# Shaping a helical minibinder to a Gcp-like domain

The site on this Gcp-like domain-containing protein from Mycoplasmatota posed a problem of mixed chemistry. A binder had to cover a broad, greasy helical surface while accommodating the charged side chains and exposed backbone around it.

Target sequence: MKLFLDTSNDDFVIALFDNNFNKLNYHIIKNQPKKVPLIPQYVQKILIENNIKINDINDFYINLGPGFFTGVRISLVFVRTIALMTNANIHTISSMQILAKQNPSKKAFSINAAGGKVYKYFTNDNIFSIENIKIEQLENQEIDFINYENLIENFQEYSSLFTTQKDLMNIEPYYIKSPQIGVKK

Starting binder, 66 residues in three helices: MTKEEFKEKFKEAMELLGEVFSSEEKQKEVEKAHKAFLKKAKKISIDFRKEMADDILDAYEDIAKK

The two are predicted to dock like this:
């Protein structure tokens, strides 16, 4: 079985797939500020709903952001722990790779970075790189949102965008540094 | 090491999880403790870890409720 977990933004998303990436079950909870207790709760819920055990999950799929700092890290902490216990694989993606695939005619994307700022991504050359992401002021920018229904219904089409991680200890969230402006660090 | 000892070491390593994701500095403390536990756990057999998987998931849920 394959499990997708995304806690990187305002929403809480969990989805279960068979080994052929066919959707089995999912939960999307919009605008959830406190996601920590939801992770084990909804993992247990989706396992029970499908009459499986945690050891039946051979592949974990997570979103490394960029996004809310705590939100990205809580799913990574959980998945790293459980995948070590179950000897499962961890596959990672960026929010920006998902958005670019959902909107192939767009050349730039903005994700809420809190504090009146956005993560701005420019899609140069179709190859994802963290170097193409910067922090900007929100101002009048439109925020892009992942269409999770499309992602879940078509998950196989997204599978090639994920990176299979060889060492679960070396997985890091996508961290974007703020520019320094004439001030000591 | 017994299963009970393994669960207690896990709970000790993760005790801060429910309290400390309020700041970047505290999150680094939780990640450090978590990675230290995982480095030790990685040396334990795959069969033992798989036997513990349900118990670790339950312990994670208990910690996350705090």
């Amino acid at each position: 079985m394959k499990l997708f977990l995304d806690t990187s933004n305002d929403d809480f998303v969990i989805a279960l797939f068979d080994n052929n990436f066919n959707k089995l079950n999912y939960h999307i909870i919009k605008n959830q500020p406190k996601k920590v207790p939801l992770i084990p709760q909804y993992v247990q819920k989706i396992l029970i709903e499908n009459n499986i055990k945690i050891n039946d999950i051979n592949d974990f799929y997570i979103n490394l952001g960029p996004g809310f700092f705590t939100g990205v890290r809580i799913s990574l902490v959980f998945v790293r722990t459980i995948a070590l216990m179950t000897n499962a694989n961890i596959h990672t993606i960026s929010s920006m790779q998902i958005l670019a695939k959902q909107n192939p005619s767009k050349k730039a994307f903005s994700i809420n970075a809190a504090g009146g700022k956005v993560y701005k991504y420019f899609t140069n050359d179709n190859i994802f790189s963290i170097e193409n992401i910067k922090i900007e002021q929100l101002e009048n920018q439109e925020i892009d949102f992942i269409n999770y229904e499309n992602l879940i219904e078509n998950f196989q089409e997204y599978s090639s965008l994920f990176t299979t991680q060889k060492d679960l200890m070396n997985i890091e969230p996508y961290y974007i540094k703020s520019p320094q402006i004439g001030v000591k660090k | 090491m017994t299963k009970e000892e393994f669960k207690e070491k896990f709970k000790e390593a993760m005790e801060l999880l429910g309290e400390v994701f309020s700041s970047e500095e505290k999150q680094k403390e939780v990640e450090k403790a978590h990675k230290a536990f995982l480095k030790k756990a990685k040396k334990i057999s795959i069969d033992f870890r798989k036997e513990m998987a349900d118990d670790i998931l339950d312990a994670y849920e208990d910690i996350a409720k705090k």

All structures and binding effects here came from computation, and none was measured. Each variant was built on the incumbent, the best design up to that point, and compared with it. Mutated residues are the binder's, and the partners they touch are the target's.

## p.Arg49His + p.Asp58Leu

On helix 3, Arg49 lay against Leu84 and Met85, hydrogen-bonding to the Leu84 backbone, while Asp58 bonded to Gln44. Introducing p.Arg49His + p.Asp58Leu was predicted to disfavor binding strongly. No reliable complex emerged, perhaps because histidine lacks arginine's reach and leucine's side chain cannot hydrogen-bond.

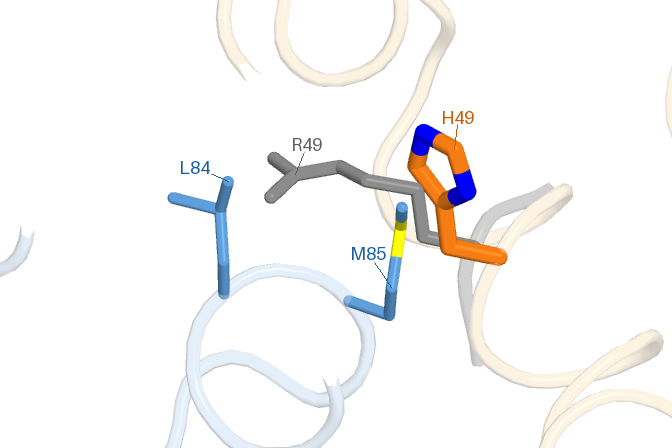
The p.Arg49His site by Leu84 and Met85, with the old side chain gray, the new one orange and target residues blue. Throughout, dashed lines are the polar contacts of just the one model drawn; some don't hold up in repeat predictions, and the text doesn't count them.

## p.Glu31Gln + p.His34Phe + p.Lys39Glu

On helix 2, Glu31 paired with Arg73, His34 touched Arg80 and bonded to Thr81 and the Val77 backbone, and Lys39 met Met169. Together, p.Glu31Gln + p.His34Phe + p.Lys39Glu yielded a much looser predicted binder. Gln31 hydrogen-bonded to Arg73, Glu39 retained Met169, and Phe34 touched only Val77, possibly fitting poorly there.

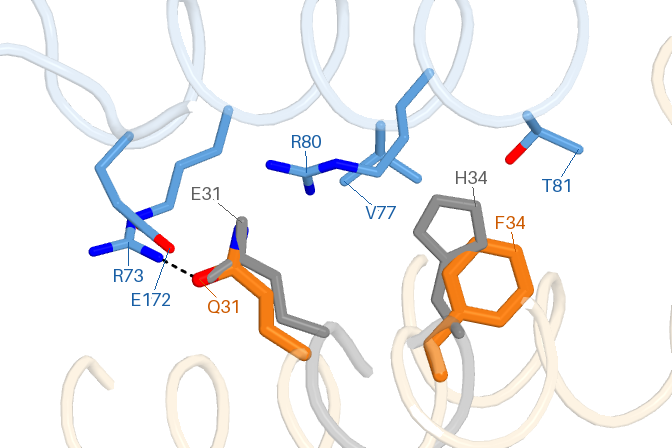
The p.His34Phe and p.Glu31Gln sites near Arg73, Val77, Arg80 and Thr81.

## p.Phe10Asn + p.Arg49Leu

Phe10, on helix 1, rested on Thr81, and Arg49 on Leu84 and Met85. Applied to the incumbent, p.Phe10Asn + p.Arg49Leu heavily disfavored modelled binding. The binder could not be placed with confidence; losing either aromatic bulk or arginine's length could have been responsible.

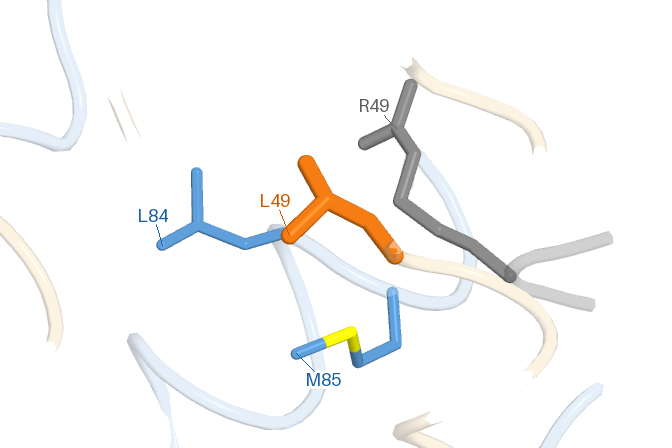
The p.Arg49Leu site beside Leu84 and Met85.

## p.Lys35Tyr + p.Tyr60Val

Lys35 paired with Glu172 and touched Met169, close to the like-charged Arg80; Tyr60 covered Pro40 and Phe78. Honestly, p.Lys35Tyr + p.Tyr60Val looked like a big step backward in prediction. Both kept their nonpolar partners, but the salt bridge vanished, and valine probably covered its patch less fully.

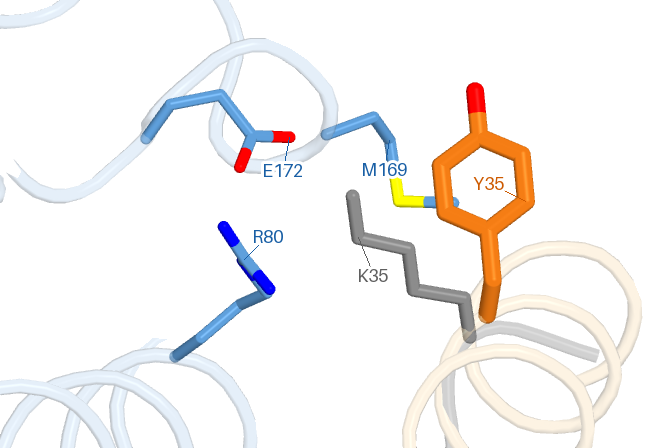
The p.Lys35Tyr site among Arg80, Met169 and Glu172.

## p.Phe21Lys + p.Lys42Gln + p.Glu61Asp

Phe21 lay on Thr70 and Ile74, Lys42 touched Leu84 and paired with Asp167, and Glu61 met Pro40. Combining p.Phe21Lys + p.Lys42Gln + p.Glu61Asp was computed to disfavor binding sharply. Lys21 found no lasting partner, Gln42 lost the salt bridge, and Asp61 only grazed the target, so the cost may have been shared.

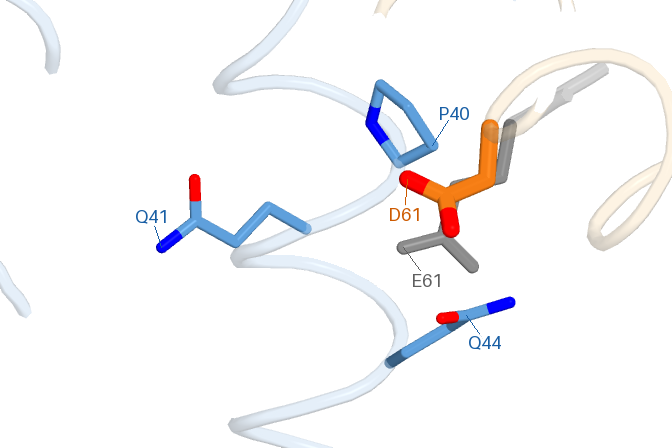
The p.Glu61Asp site near Pro40, Gln41 and Gln44.

## p.Ile46Val + p.Arg49Thr

Ile46 touched Asn87, one turn from where Arg49 met Leu84 and Met85. In this binder, p.Ile46Val + p.Arg49Thr yielded far looser predicted binding, with no dependable docking. Both replacements are short and beta-branched, which plausibly cost reach and helix stability.

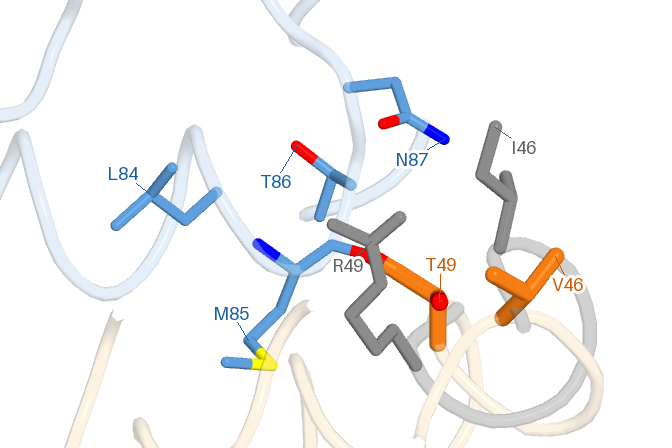
The p.Arg49Thr and p.Ile46Val sites along Leu84, Met85, Thr86 and Asn87.

## p.Leu38Met + p.Ile56Met + p.Ala64Met

Leu38 nestled among Arg80, Leu84 and Met169, Ile56 met Met85, and Ala64 faced Val36 and Pro40. Applied to the incumbent, p.Leu38Met + p.Ile56Met + p.Ala64Met disfavored predicted binding. Those contacts survived and Met38 added Thr81, although the binder's Lys39 left Met169. Ordering flexible methionines may have cost more than it returned.

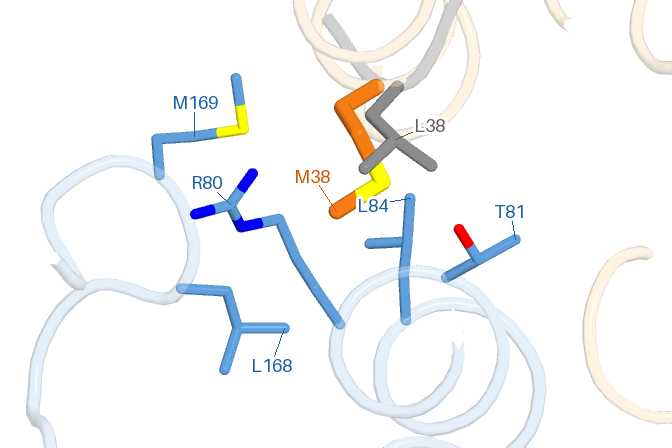
The p.Leu38Met site among Arg80, Thr81, Leu84 and Met169.

## p.Glu31Asp + p.Ala53Gly

Glu31 paired with Arg73, while Ala53 brushed Ile54, Asn55, Met85 and Thr86. The p.Glu31Asp + p.Ala53Gly mutant looked like a major step backward in the model, with no credible bound arrangement. Aspartate shortens the reach, and glycine probably weakened helix 3.

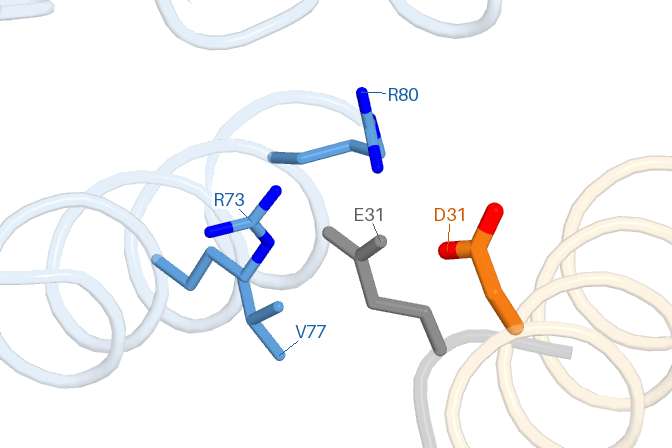
The p.Glu31Asp site near Arg73, Val77 and Arg80.

## p.Phe6Val + p.Lys35Phe + p.Arg49Lys

Phe6 and Arg49 both leaned on Met85, and Lys35 paired with Glu172. Within the binding region, p.Phe6Val + p.Lys35Phe + p.Arg49Lys was predicted to disfavor binding greatly. Val6 hardly reached Met85, Phe35 lay on Arg80 and Met169 without a salt bridge, and Lys49 touched Leu84 without bonding to its backbone. Thinner coverage of Met85 may have contributed.

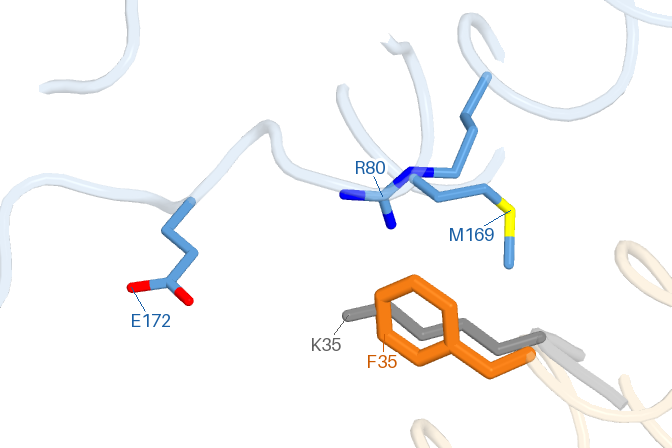
The p.Lys35Phe site among Arg80, Met169 and Glu172.

## p.His34Val + p.Ile46Leu

His34 touched Arg80 and bonded to Val77 and Thr81; Ile46 met Asn87. Together, p.His34Val + p.Ile46Leu yielded a much tighter predicted binder, which became the incumbent. Val34 touched only Val77 and Leu46 kept Asn87, while the binder's Leu17 and Val20 gained the target's Val36 and Thr70, respectively.

Histidine's hydrogen bonds were thus dispensable, as was Arg49's contact with the target's Leu84, which also disappeared. A compact residue at 34 may have let the helices settle better than either ring did, but leucine's helix preference could also have helped.

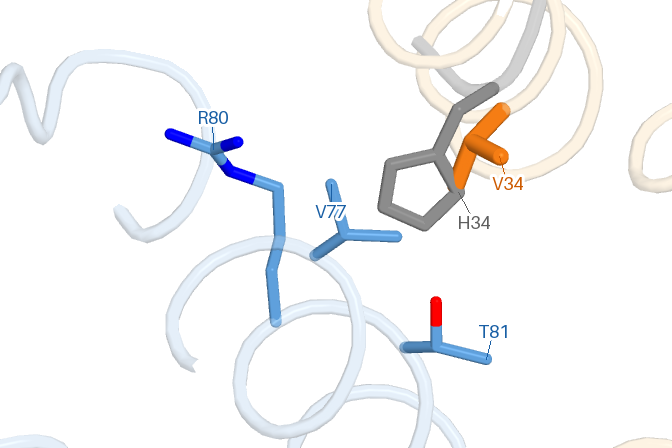
The p.His34Val site by Val77, Arg80 and Thr81.

## p.Ala53Tyr + p.Asp58Thr

Ala53 skimmed the surface around Ile54, and Asp58 bonded to Gln44. Applied to the new incumbent, p.Ala53Tyr + p.Asp58Thr strongly disfavored computed binding. No trustworthy complex formed; tyrosine probably needed more room than alanine's niche offered.

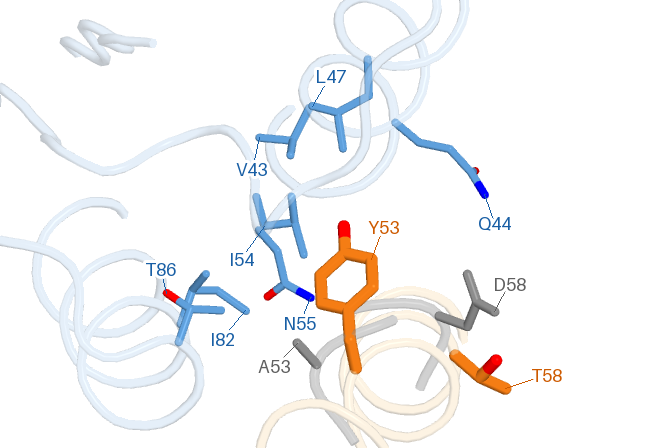
The p.Ala53Tyr and p.Asp58Thr sites near Gln44, Ile54, Asn55 and Thr86.

## p.Lys26Asp + p.Glu61Val

Lys26 had no regular partner, and Glu61 touched Pro40. Frankly, p.Lys26Asp + p.Glu61Val looked like a long step backward in prediction. Asp26 stayed free and Val61 added Gln44, but the binder's Leu17 and Val20 lost their recent contacts. Both replacements suit helices poorly, a possible cause.

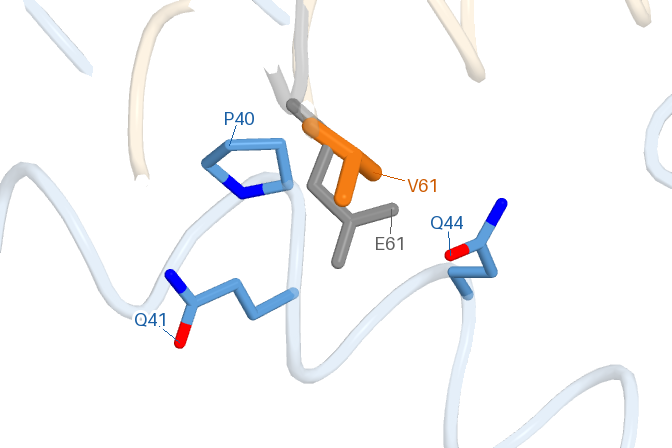
The p.Glu61Val site near Pro40, Gln41 and Gln44.

## p.Phe6Leu + p.Phe21Met + p.Lys39Glu

Phe6 touched Met85, Phe21 now spanned Val36, Thr70 and Ile74, and Lys39 grazed Met169. Introducing p.Phe6Leu + p.Phe21Met + p.Lys39Glu was expected to disfavor binding markedly. Glu39 met Met169, but Met21 lost Thr70 and Leu6 lost Met85. As with valine, position 6 seemed to miss its ring.

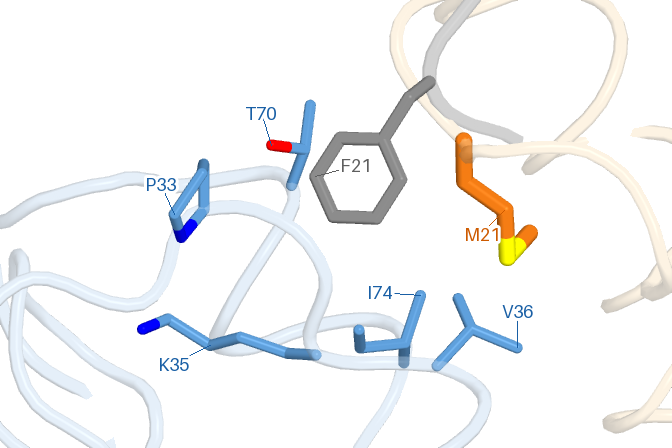
The p.Phe21Met site among Val36, Thr70 and Ile74.

## p.Leu46Met + p.Ala64Leu

Leu46 met Asn87, and Ala64 faced Val36 and Pro40. The pair p.Leu46Met + p.Ala64Leu yielded a far looser modelled binder. Met46 kept Asn87 and Leu64 added Pro37, yet the binder's Leu17 left the target's Val36. Extra bulk at 64 may have shifted the fit.

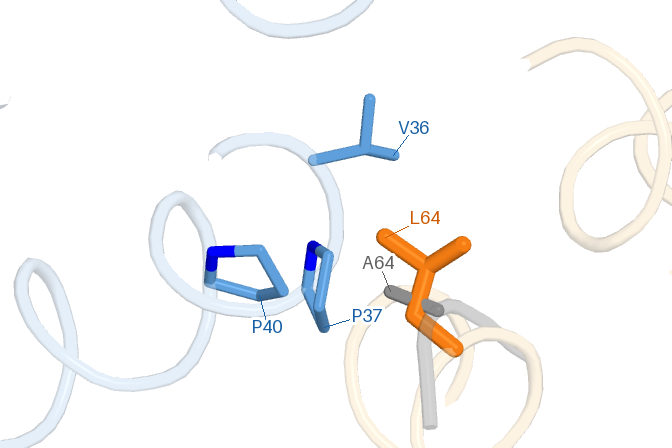
The p.Ala64Leu site facing Val36, Pro37 and Pro40.

## p.Lys28Asp + p.Lys35Ser

Lys28 touched Phe69; Lys35 met Arg80, Glu172 and the Met169 backbone. Applied to the incumbent, p.Lys28Asp + p.Lys35Ser was roughly binding-neutral in prediction and was not retained. Ser35 only skimmed Met169, while Asp28 paired with Arg73, so one salt bridge perhaps compensated for another.

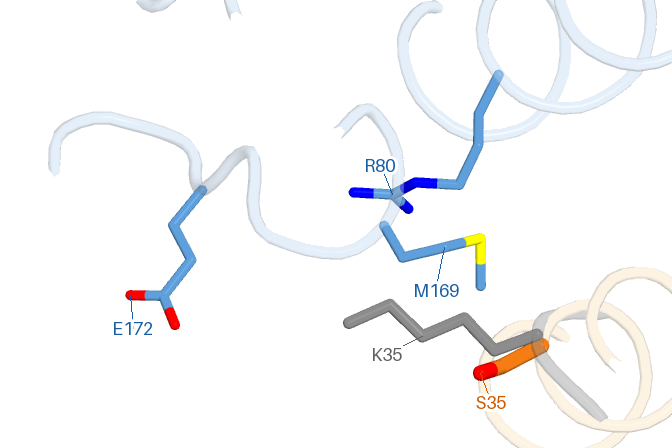
The p.Lys35Ser site among Arg80, Met169 and Glu172.

## p.Glu24Lys + p.Ala53Leu

Glu24 lay against Phe69, and Ala53 lightly touched Met85 and its surroundings. The p.Glu24Lys + p.Ala53Leu mutant looked like a severe setback in the model. Its placement was unresolved, consistent with crowding at 53, though the charge reversal could also have mattered.

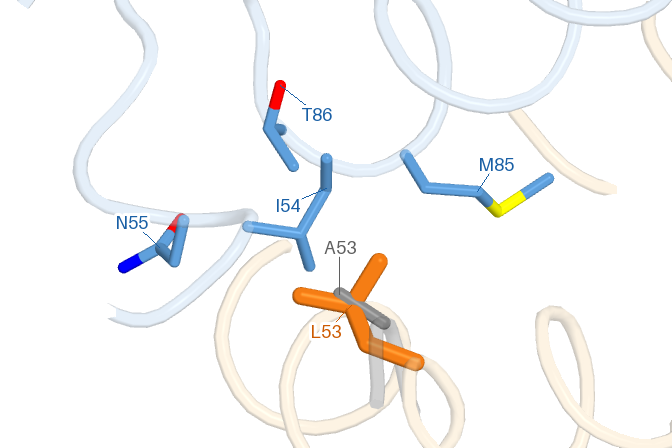
The p.Ala53Leu site by Ile54, Asn55, Met85 and Thr86.

## p.Gly18Pro + p.Phe21Asp + p.Gln27Leu

Gly18 had no lasting partner, Phe21 covered Val36, Thr70 and Ile74, and Gln27 touched Phe69 and Arg73. Combining p.Gly18Pro + p.Phe21Asp + p.Gln27Leu was predicted to favor binding, and all were carried forward. Pro18 stayed clear of the target. Asp21 touched the target's Lys34 and hydrogen-bonded to its backbone at Lys35 and Val36, while Leu27 spread over Phe69, Thr70 and Arg73.

A carboxylate can accept bonds from backbone amides, which neither lysine nor methionine had offered at 21. That and leucine's nonpolar coverage may have outweighed the loss of binder Glu31's salt bridge to Arg73.

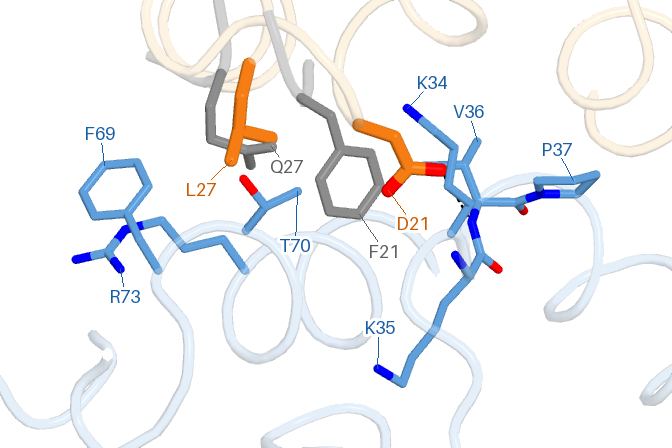
The p.Phe21Asp and p.Gln27Leu sites near the target's Lys35, Val36, Phe69, Thr70 and Arg73.

## p.Lys42Tyr + p.Ala64Asp

Lys42 touched Leu84, and Ala64 faced Val36 and Pro40. In this binder, p.Lys42Tyr + p.Ala64Asp yielded looser predicted binding. Tyr42 added Met169, but Asp64 touched only Pro37, and the binder's Asp21 lost its bonds to the target backbone. A charge beside this nonpolar patch probably disturbed the fit.

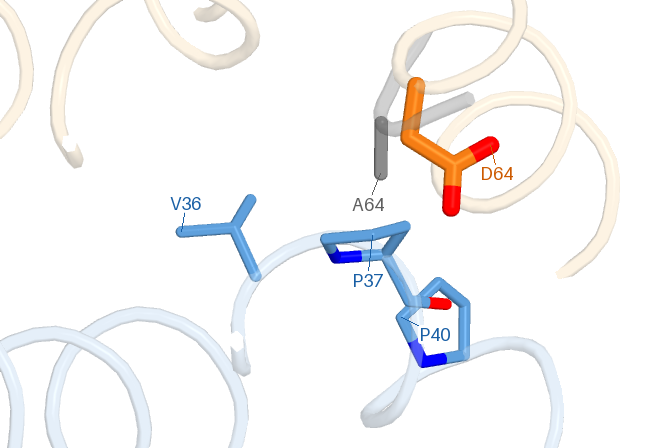
The p.Ala64Asp site facing Val36, Pro37 and Pro40.

## What this target wants

The best design carried p.Gly18Pro + p.Phe21Asp + p.Gln27Leu + p.His34Val + p.Ile46Leu. It was predicted to bind far better than the start, through a confidently modelled interface.

Final binder: MTKEEFKEKFKEAMELLPEVDSSEEKLKEVEKAVKAFLKKAKKISLDFRKEMADDILDAYEDIAKK

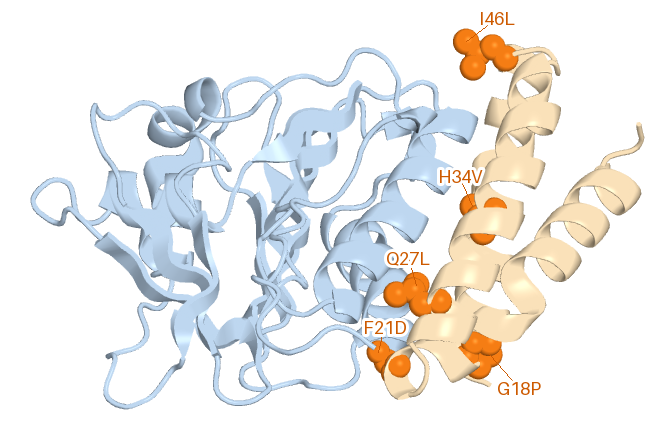
The final complex, with the target pale blue, the binder pale orange and the changed side chains as orange spheres.

The predictions favored broad nonpolar coverage: binder Phe6 and Ile56 on the target's Met85, Phe10 on Thr81, Leu27 on Phe69, Leu38 on Leu84 and Met169, and Leu57 and Tyr60 on Phe78. They also favored compact valine at 34 and leucine at 46. At the polar margins, the preferred design set Asp21 against the target backbone, Asp58 against Gln44 and Lys35 against Glu172, although that last pairing seemed replaceable. Its Lys50 bonded through its own backbone to Asn55 and Met85.

The predictions argued against replacing the small alanines at 53 and 64, trimming Phe6, putting rings at 35, or exchanging the long Arg49 beside Met85. Because mutations always came in groups, each of these single-position preferences remains an inference.